# Mutating a minibinder against a DUF1330 domain-containing protein

The target is a DUF1330 domain-containing protein from Pseudomonadota. Its site includes a helix near the C-terminus, where leucines lie among positively charged side chains.

Target sequence: MARTVFDGGDLNAGAMDELAALPDGQPFALINLLLYKEWADYPPGTVSEKLTGKQAYERYTELAIPLVNAVGGVPMWRGALAANLIGPDEERWDELLIMQYPSRGAFERMLANPDYQATLFHRTAAVSDSRLYGATSPEAIGPMKWRLFNLSRKLRGD

The starting binder, a helical protein of 65 residues: SKERERLIKAIAEALAAFDALKYKFMKEGKISEMSKSPEGKKVGAIMEKTAEEAEAFLEEEAKKQ

A model of the two together, with the target as the first chain:
Amino acid sequence: MARTVFDGGDLNAGAMDELAALPDGQPFALINLLLYKEWADYPPGTVSEKLTGKQAYERYTELAIPLVNAVGGVPMWRGALAANLIGPDEERWDELLIMQYPSRGAFERMLANPDYQATLFHRTAAVSDSRLYGATSPEAIGPMKWRLFNLSRKLRGD
Amino acid sequence: SKERERLIKAIAEALAAFDALKYKFMKEGKISEMSKSPEGKKVGAIMEKTAEEAEAFLEEEAKKQ
Repeated sequence: MARTVFDGGDLNAGAMDELAALPDGQPFALINLLLYKEWADYPPGTVSEKLTGKQAYERYTELAIPLVNAVGGVPMWRGALAANLIGPDEERWDELLIMQYPSRGAFERMLANPDYQATLFHRTAAVSDSRLYGATSPEAIGPMKWRLFNLSRKLRGD
Repeated sequence: SKERERLIKAIAEALAAFDALKYKFMKEGKISEMSKSPEGKKVGAIMEKTAEEAEAFLEEEAKKQ
């Protein structure tokens, strides 16, 4: 069965309508599944350096993360997806990234920021496949527990 | 430093207290009530204070170098 590939460039038709229909008074999480290209595939005349897909993705995050933080977004989790325990054998991902925003409106404001839009060509060059899900939960992973975990890491020198 | 080690321990203790309280409320089927409870408010305050102290410590260390 052929894998459906989404290389991460464009929102689905109707995605903005689905987003607008969500409640705005609760945390909103973005769940990214990412499969990197071996070599980034930049349009001619843009980036001449030979970068791996992961290196190109790091350029995207270096530019995008401050913009995410500006609307109150924070990382909840990032890590390698090392094993496929249940699912189609051919469906493999390199990383999972979960970002939490204080609301879907905060995410919408970041999407509308032209500075953020300008970063996206790095992401497009970097990924061979991706999924992006919006999730809500009144019981989202508490930002205080995440804050304490990160502080402990910094104190230990990780 | 002694302050760094104290903060690492304080964070571990705050997380353990949170986890123990969460387990208690989960066993009773009342997890949604935890944050409103007197115990939940107390643990939350300890977590907040501990985070603020650790952040201040790290900010001061960054200023020294």

At the outset, the binder's first and third helices lie against target Leu148, Leu151 and Leu155. Salt bridges join binder Asp19 to target Lys145, and binder Glu48 and Glu55 to target Arg147. All structures and binding effects described here are computed, not measured. Each design mutates the running best, which is initially the starting binder.

## Design 1: Lys22Asn

Lys22Asn is predicted to be beneficial and gives a new running best. In the binder's first helix, Lys22 has no lasting target contact, whereas the shorter, neutral asparagine rests against target Pro75. Binder Asp19 also gains contact with target Asn69, and binder Tyr23 with target Glu62 and Ile65. Removing the long, charged side chain may let this part of the helix settle closer.

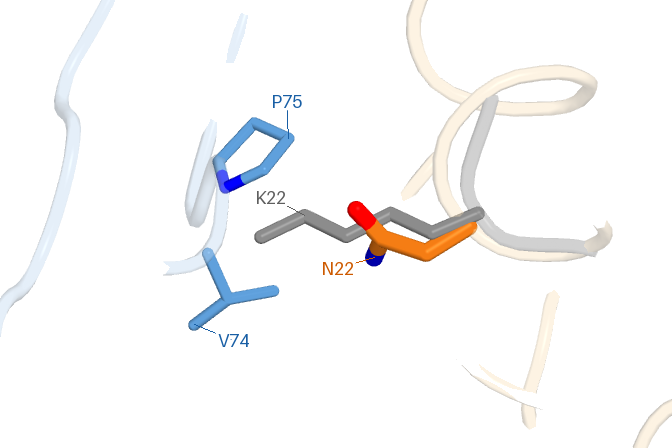
Lys22Asn near target Val74 and Pro75, with the old binder overlaid on the new pose, the old side chain gray, the new one orange and target residues blue. These views use one predicted model apiece and draw its polar contacts as dashes; some don't hold up in repeat predictions, and the text doesn't count them.

## Design 2: Arg4Trp and Met26Ile

With Arg4Trp and Met26Ile, the design ranks worse and is set aside. Both positions are in the first helix. Binder Arg4 hydrogen-bonds to the backbone of target Leu155, a residue that tryptophan only grazes. Ile26 keeps methionine's contacts with target Pro75 and Arg78 and adds Met76 and Trp77, but binder Asn22, Tyr23 and Ile31 all lose packing. These losses or the missing hydrogen bond could explain the decline.

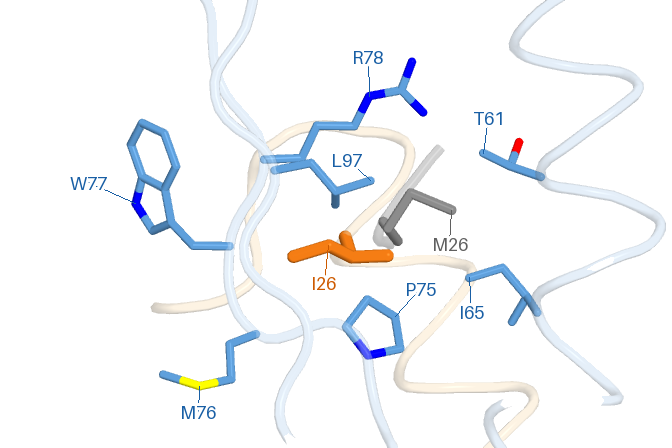
Met26Ile beside target Pro75, Met76, Trp77 and Arg78.

## Design 3: Ile11Arg, Ala14Ser and Asp19Leu

Ile11Arg, Ala14Ser and Asp19Leu together are predicted to be strongly deleterious and are discarded. The variant cannot be placed reliably, so only the old first-helix contacts offer clues. Arginine would put a charge among target Leu148, Leu151 and Ser152, serine adds polarity near Leu148, and leucine cannot form the salt bridge to target Lys145. Any of these could contribute.

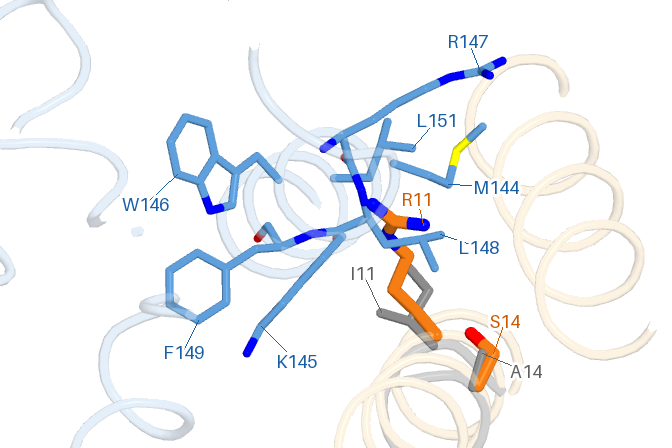
Ile11Arg and Ala14Ser overlaid on the earlier pose, near target Leu148, Phe149 and Leu151.

## Design 4: Asn22Leu, Ala54Leu and Leu58Met

The design carrying Asn22Leu, Ala54Leu and Leu58Met ranks far worse, and the running best stands. Its binding geometry is uncertain. Before mutation, binder Asn22 meets target Pro75, while in the third helix Ala54 meets target Leu151 and Leu58 meets target Lys154 and Leu155. A leucine at position 54 may crowd the facing helix, although its effect is not isolated.

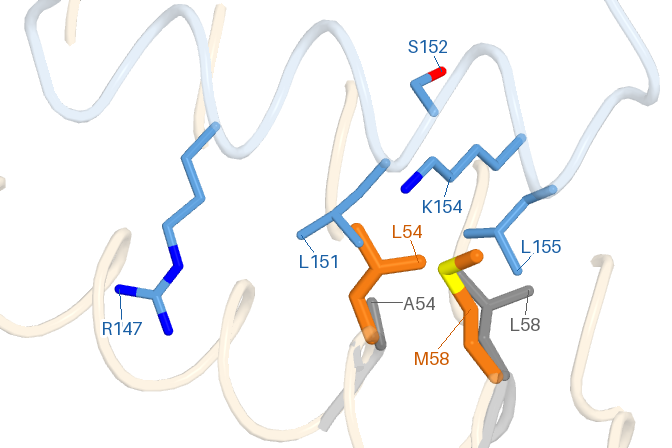
Ala54Leu and Leu58Met overlaid on the earlier pose, opposite target Leu151, Lys154 and Leu155.

## Design 5: Met26Phe and Lys36Ser

Met26Phe with Lys36Ser is predicted to be neutral, and neither is retained. Phenylalanine extends beyond target Pro75 and Arg78 to Thr61, Ile65, Leu97 and Met99, and its backbone hydrogen-bonds to Arg78. Position 36, in the binder's second helix, stays out of contact. The added contacts do not explain the unchanged ranking.

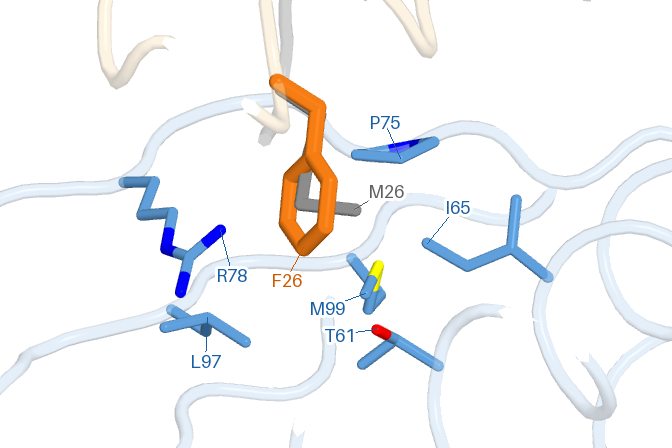
Met26Phe among target Thr61, Ile65, Pro75, Arg78, Leu97 and Met99.

## Design 6: Ala16Lys

Ala16Lys leaves the modelled interaction about as strong as before and is not adopted. Neither side chain at this first-helix position steadily touches the target, which probably explains why the charge is tolerated.

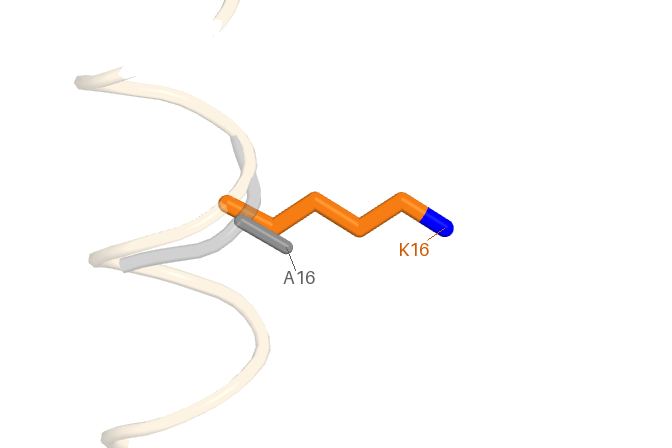
Ala16Lys, with no target residue near enough to draw.

## Design 7: Asn22Ser and Met26Phe

Combining Asn22Ser and Met26Phe gives a design that ranks about level with the running best and does not replace it. Serine only brushes target Pro75, and binder Ile31 loses contact with target Trp77. Phenylalanine again reaches target Thr61, Ile65 and Leu97. The result suggests that close packing by binder residue 22 is dispensable.

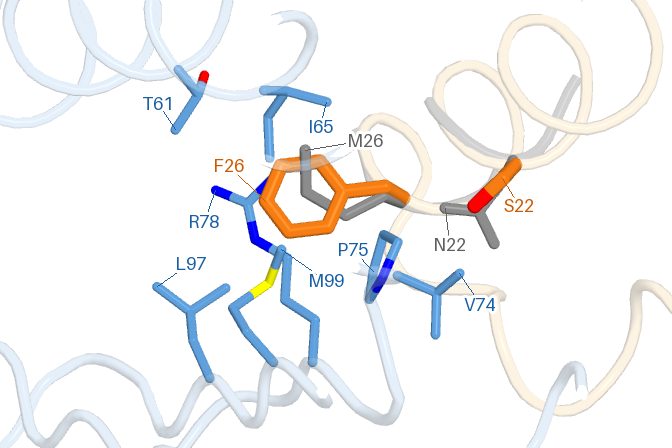
Asn22Ser and Met26Phe near target Ile65, Val74, Pro75 and Arg78.

## Design 8: Met26Phe and Ala56Lys

The predicted effect of Met26Phe and Ala56Lys is neutral, so the running best is unchanged. Binder position 56, in the third helix, has no stable partner before or after. The phenyl ring lies against target Thr61, Ile65, Pro75, Arg78 and Leu97, but its broader packing once more brings no evident gain.

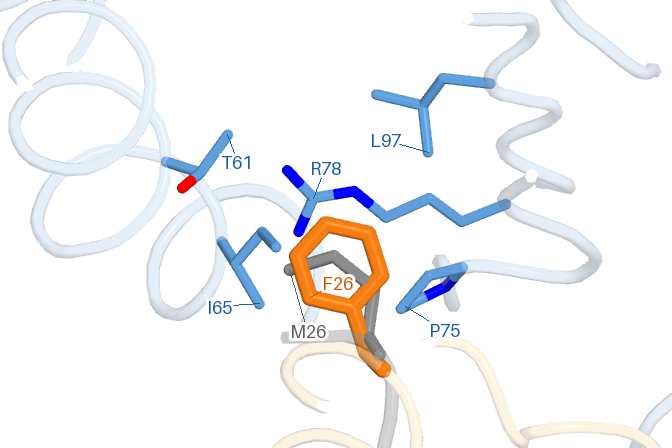
Met26Phe with target Thr61, Ile65, Pro75, Arg78 and Leu97.

## Design 9: Leu15Trp and Phe18Gln

With Leu15Trp and Phe18Gln, the modelled interaction gets much weaker, and both are dropped. In the middle of the first helix, tryptophan keeps leucine's contacts with target Lys145 and Phe149 but loses Leu148. Glutamine still meets target Lys145, though without an aromatic face. Binder Leu7 gains contact with target Leu155, while the contacts to target Asn69, Pro75 and Glu62 acquired in design 1 disappear. The two mutations may therefore shift the whole helix.

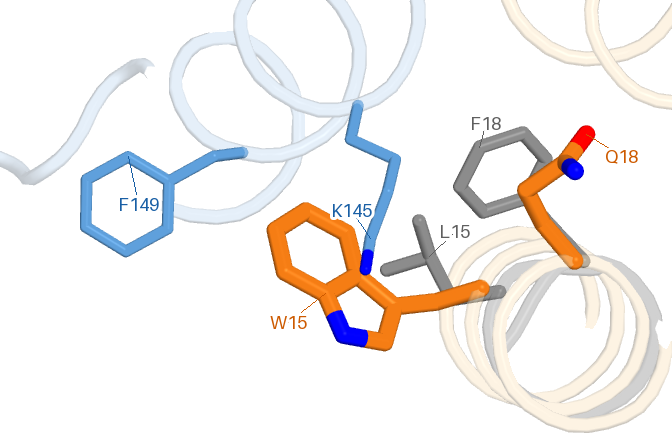
Leu15Trp and Phe18Gln beside target Lys145 and Phe149, with the old binder overlaid on the new pose.

## Design 10: Ala14Gln, Ile31Gln and Ala51Trp

Ala14Gln, Ile31Gln and Ala51Trp yield a design that ranks far worse and is abandoned. No dependable arrangement of the complex emerges. In the running best, binder Ala14 grazes target Leu148, Ala51 sits against target Arg147, and Ile31 of the second helix covers target Pro75, Met76 and Trp77. Crowding at either alanine site, or loss of the isoleucine's hydrophobic surface, is a plausible cause.

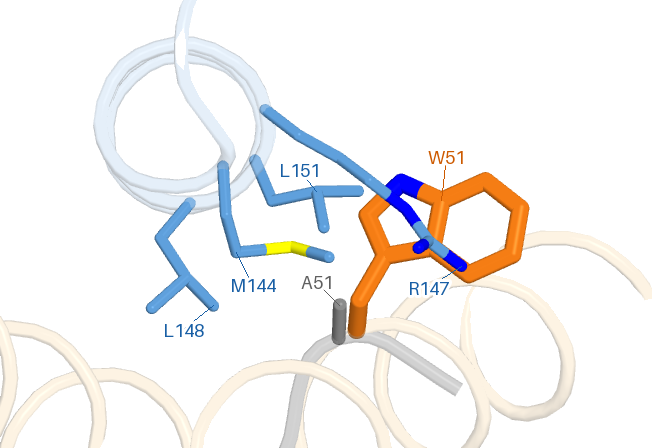
Ala51Trp overlaid on the earlier pose, near target Met144, Arg147, Leu148 and Leu151.

## Design 11: Arg4Leu

Arg4Leu is predicted to be neutral and is not carried forward. Leucine exchanges the hydrogen bond to the backbone of target Leu155 for packing against that residue. Binder Asn22 also picks up target Val74, and binder Ala51 target Leu148. The hydrogen bond thus appears replaceable, so its loss alone may not account for design 2.

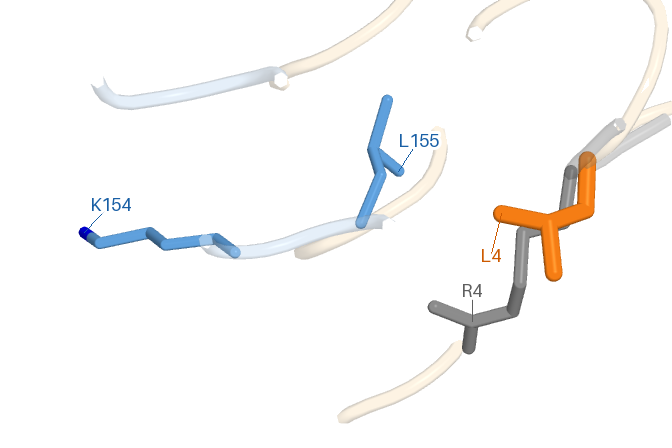
Arg4Leu beside target Lys154 and Leu155.

## Design 12: Ile8Arg, Met26Trp and Ile46Lys

With Ile8Arg, Met26Trp and Ile46Lys, the modelled interaction gets stronger, and all three enter the running best. Tryptophan contacts target Thr61, Pro75, Trp77, Arg78, Leu97 and Met99. It also hydrogen-bonds to the backbone of Trp77, which a phenylalanine side chain cannot do. Binder Asn22 trades packing for a hydrogen bond to the backbone of target Pro75, while binder Ile31 loses target Pro75 and Met76.

Binder Arg8 still touches target Leu155 but brings a like charge near target Arg156, and position 46 remains out of contact. Tryptophan is the likeliest contributor, but no design tests it alone.

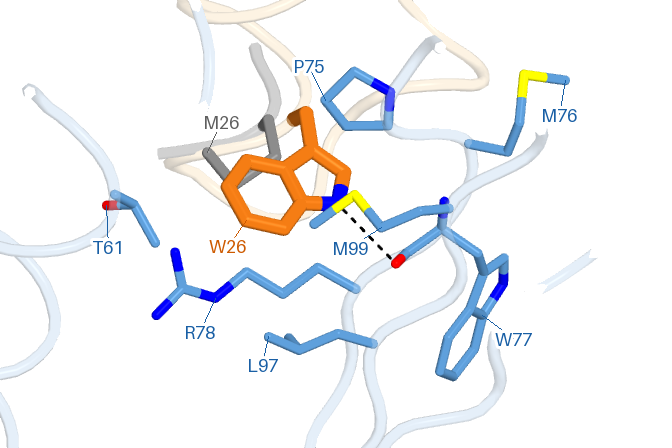
Met26Trp among target Thr61, Pro75, Trp77, Arg78, Leu97 and Met99.

## Design 13: Arg8Lys and Phe18Tyr

The design with Arg8Lys and Phe18Tyr ranks better and becomes the running best. Lysine lies against target Leu155 and Arg156, and although still positive, it avoids the close approach of like charges. Tyrosine keeps phenylalanine's contacts with target Val74 and Lys145, while binder Arg4 loses packing against target Leu155. Reduced repulsion may help, but the tyrosine hydroxyl could also matter.

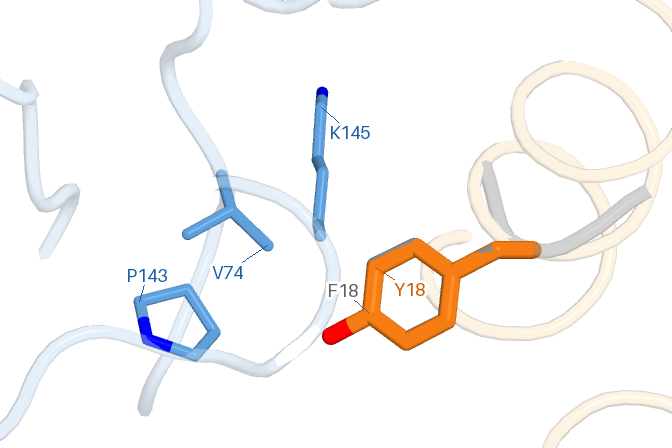
Phe18Tyr near target Val74, Pro143 and Lys145.

## Design 14: Ile11Met

Ile11Met is predicted to be deleterious, so isoleucine stays. Methionine preserves the contacts with target Leu148, Leu151 and Ser152 and adds Leu155, so lost contacts are not the explanation. The branched, less flexible isoleucine may fit these leucines more snugly.

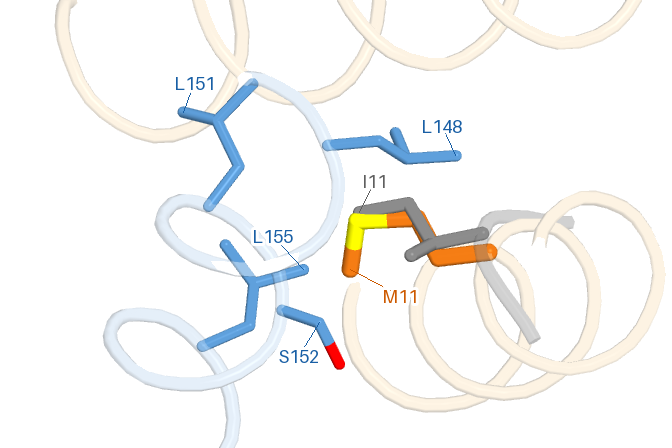
Ile11Met against target Leu148, Leu151, Ser152 and Leu155.

## Design 15: Tyr23Ile, Ala51Val and Ala54Asp

After Tyr23Ile, Ala51Val and Ala54Asp, the design ranks far worse and is set aside. Its placement on the target is unreliable. In the running best, binder Tyr23 rests on target Thr61, Glu62 and Ile65, hydrogen-bonding to Thr61 and the backbone of Glu62. An isoleucine side chain cannot make those bonds. Valine adds bulk against target Arg147, and aspartate would press a charge against target Leu151, so all three mutations are suspect.

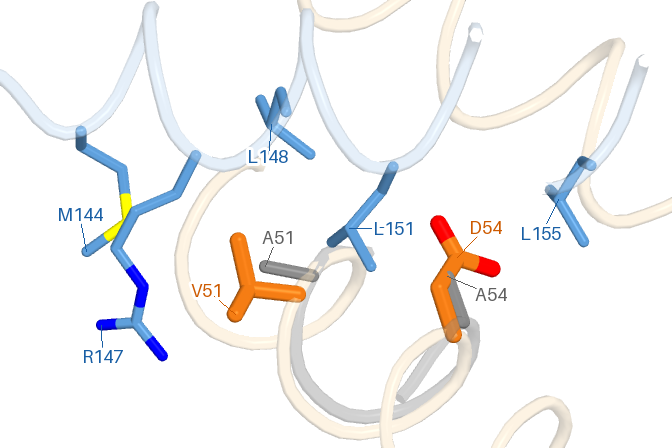
Ala51Val and Ala54Asp near target Arg147, Leu148 and Leu151.

## Design 16: Ala17Glu and Glu28Asp

Ala17Glu and Glu28Asp leave the modelled interaction essentially unchanged, and neither is kept. Both first-helix positions lack persistent target contacts before and after mutation, consistent with their tolerance of change.

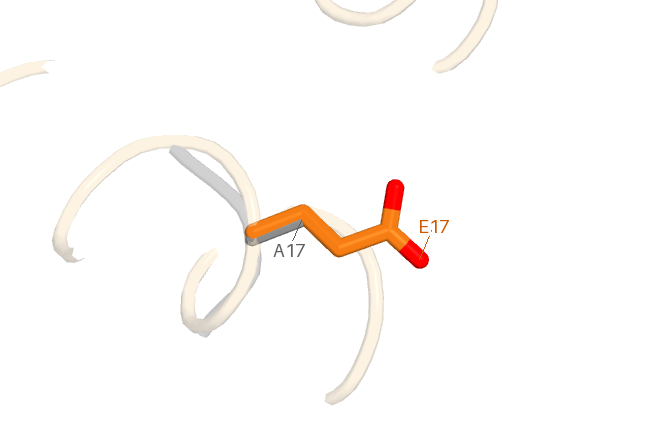
Ala17Glu, with no target residue close enough to show.

## The final design

Design 13 is the overall best. It carries Ile8Lys, Phe18Tyr, Lys22Asn, Met26Trp and Ile46Lys, ranks far better than the starting binder, and has a confidently predicted interface.

Final sequence: SKERERLKKAIAEALAAYDALNYKFWKEGKISEMSKSPEGKKVGAKMEKTAEEAEAFLEEEAKKQ

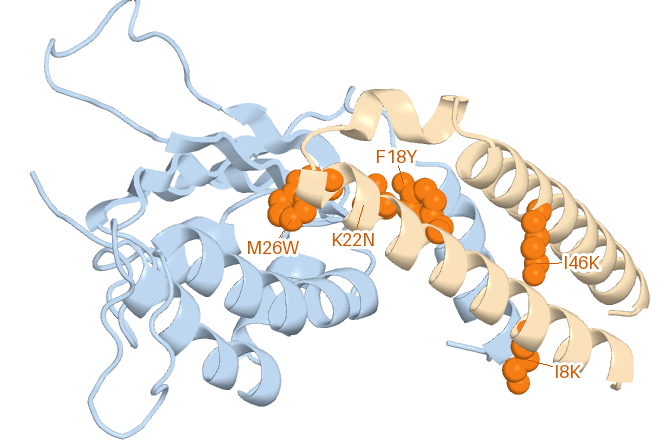
The final complex, with the target pale blue, the binder pale orange and side chains that differ from the start as orange spheres.

## What this target wants from a binder

The predictions favor a binder that covers two neighboring surfaces. Against the target's leucine-rich helix, they favor hydrophobic binder residues: Ile11, Leu15, Met47, Phe57 and Leu58, with small alanines at 51 and 54 and an aromatic ring at 18. Acidic binder Asp19 and Glu55 complement target Lys145 and Arg147.

On the adjoining helix and strands, they favor aromatic side chains that also form hydrogen bonds: binder Tyr23 with target Thr61 and Glu62, and binder Trp26 with target Trp77. A short polar residue is preferred to lysine at binder position 22.

The predictions argue against methionine at binder position 11. Less certainly, because the mutations come in groups, they disfavor charge at 11 or 54, extra bulk at 15, 51 or 54, arginine at 8, and removal of Asp19, Tyr23 or the ring at 18. Extra contacts alone, as with phenylalanine at 26, do not ensure stronger predicted binding.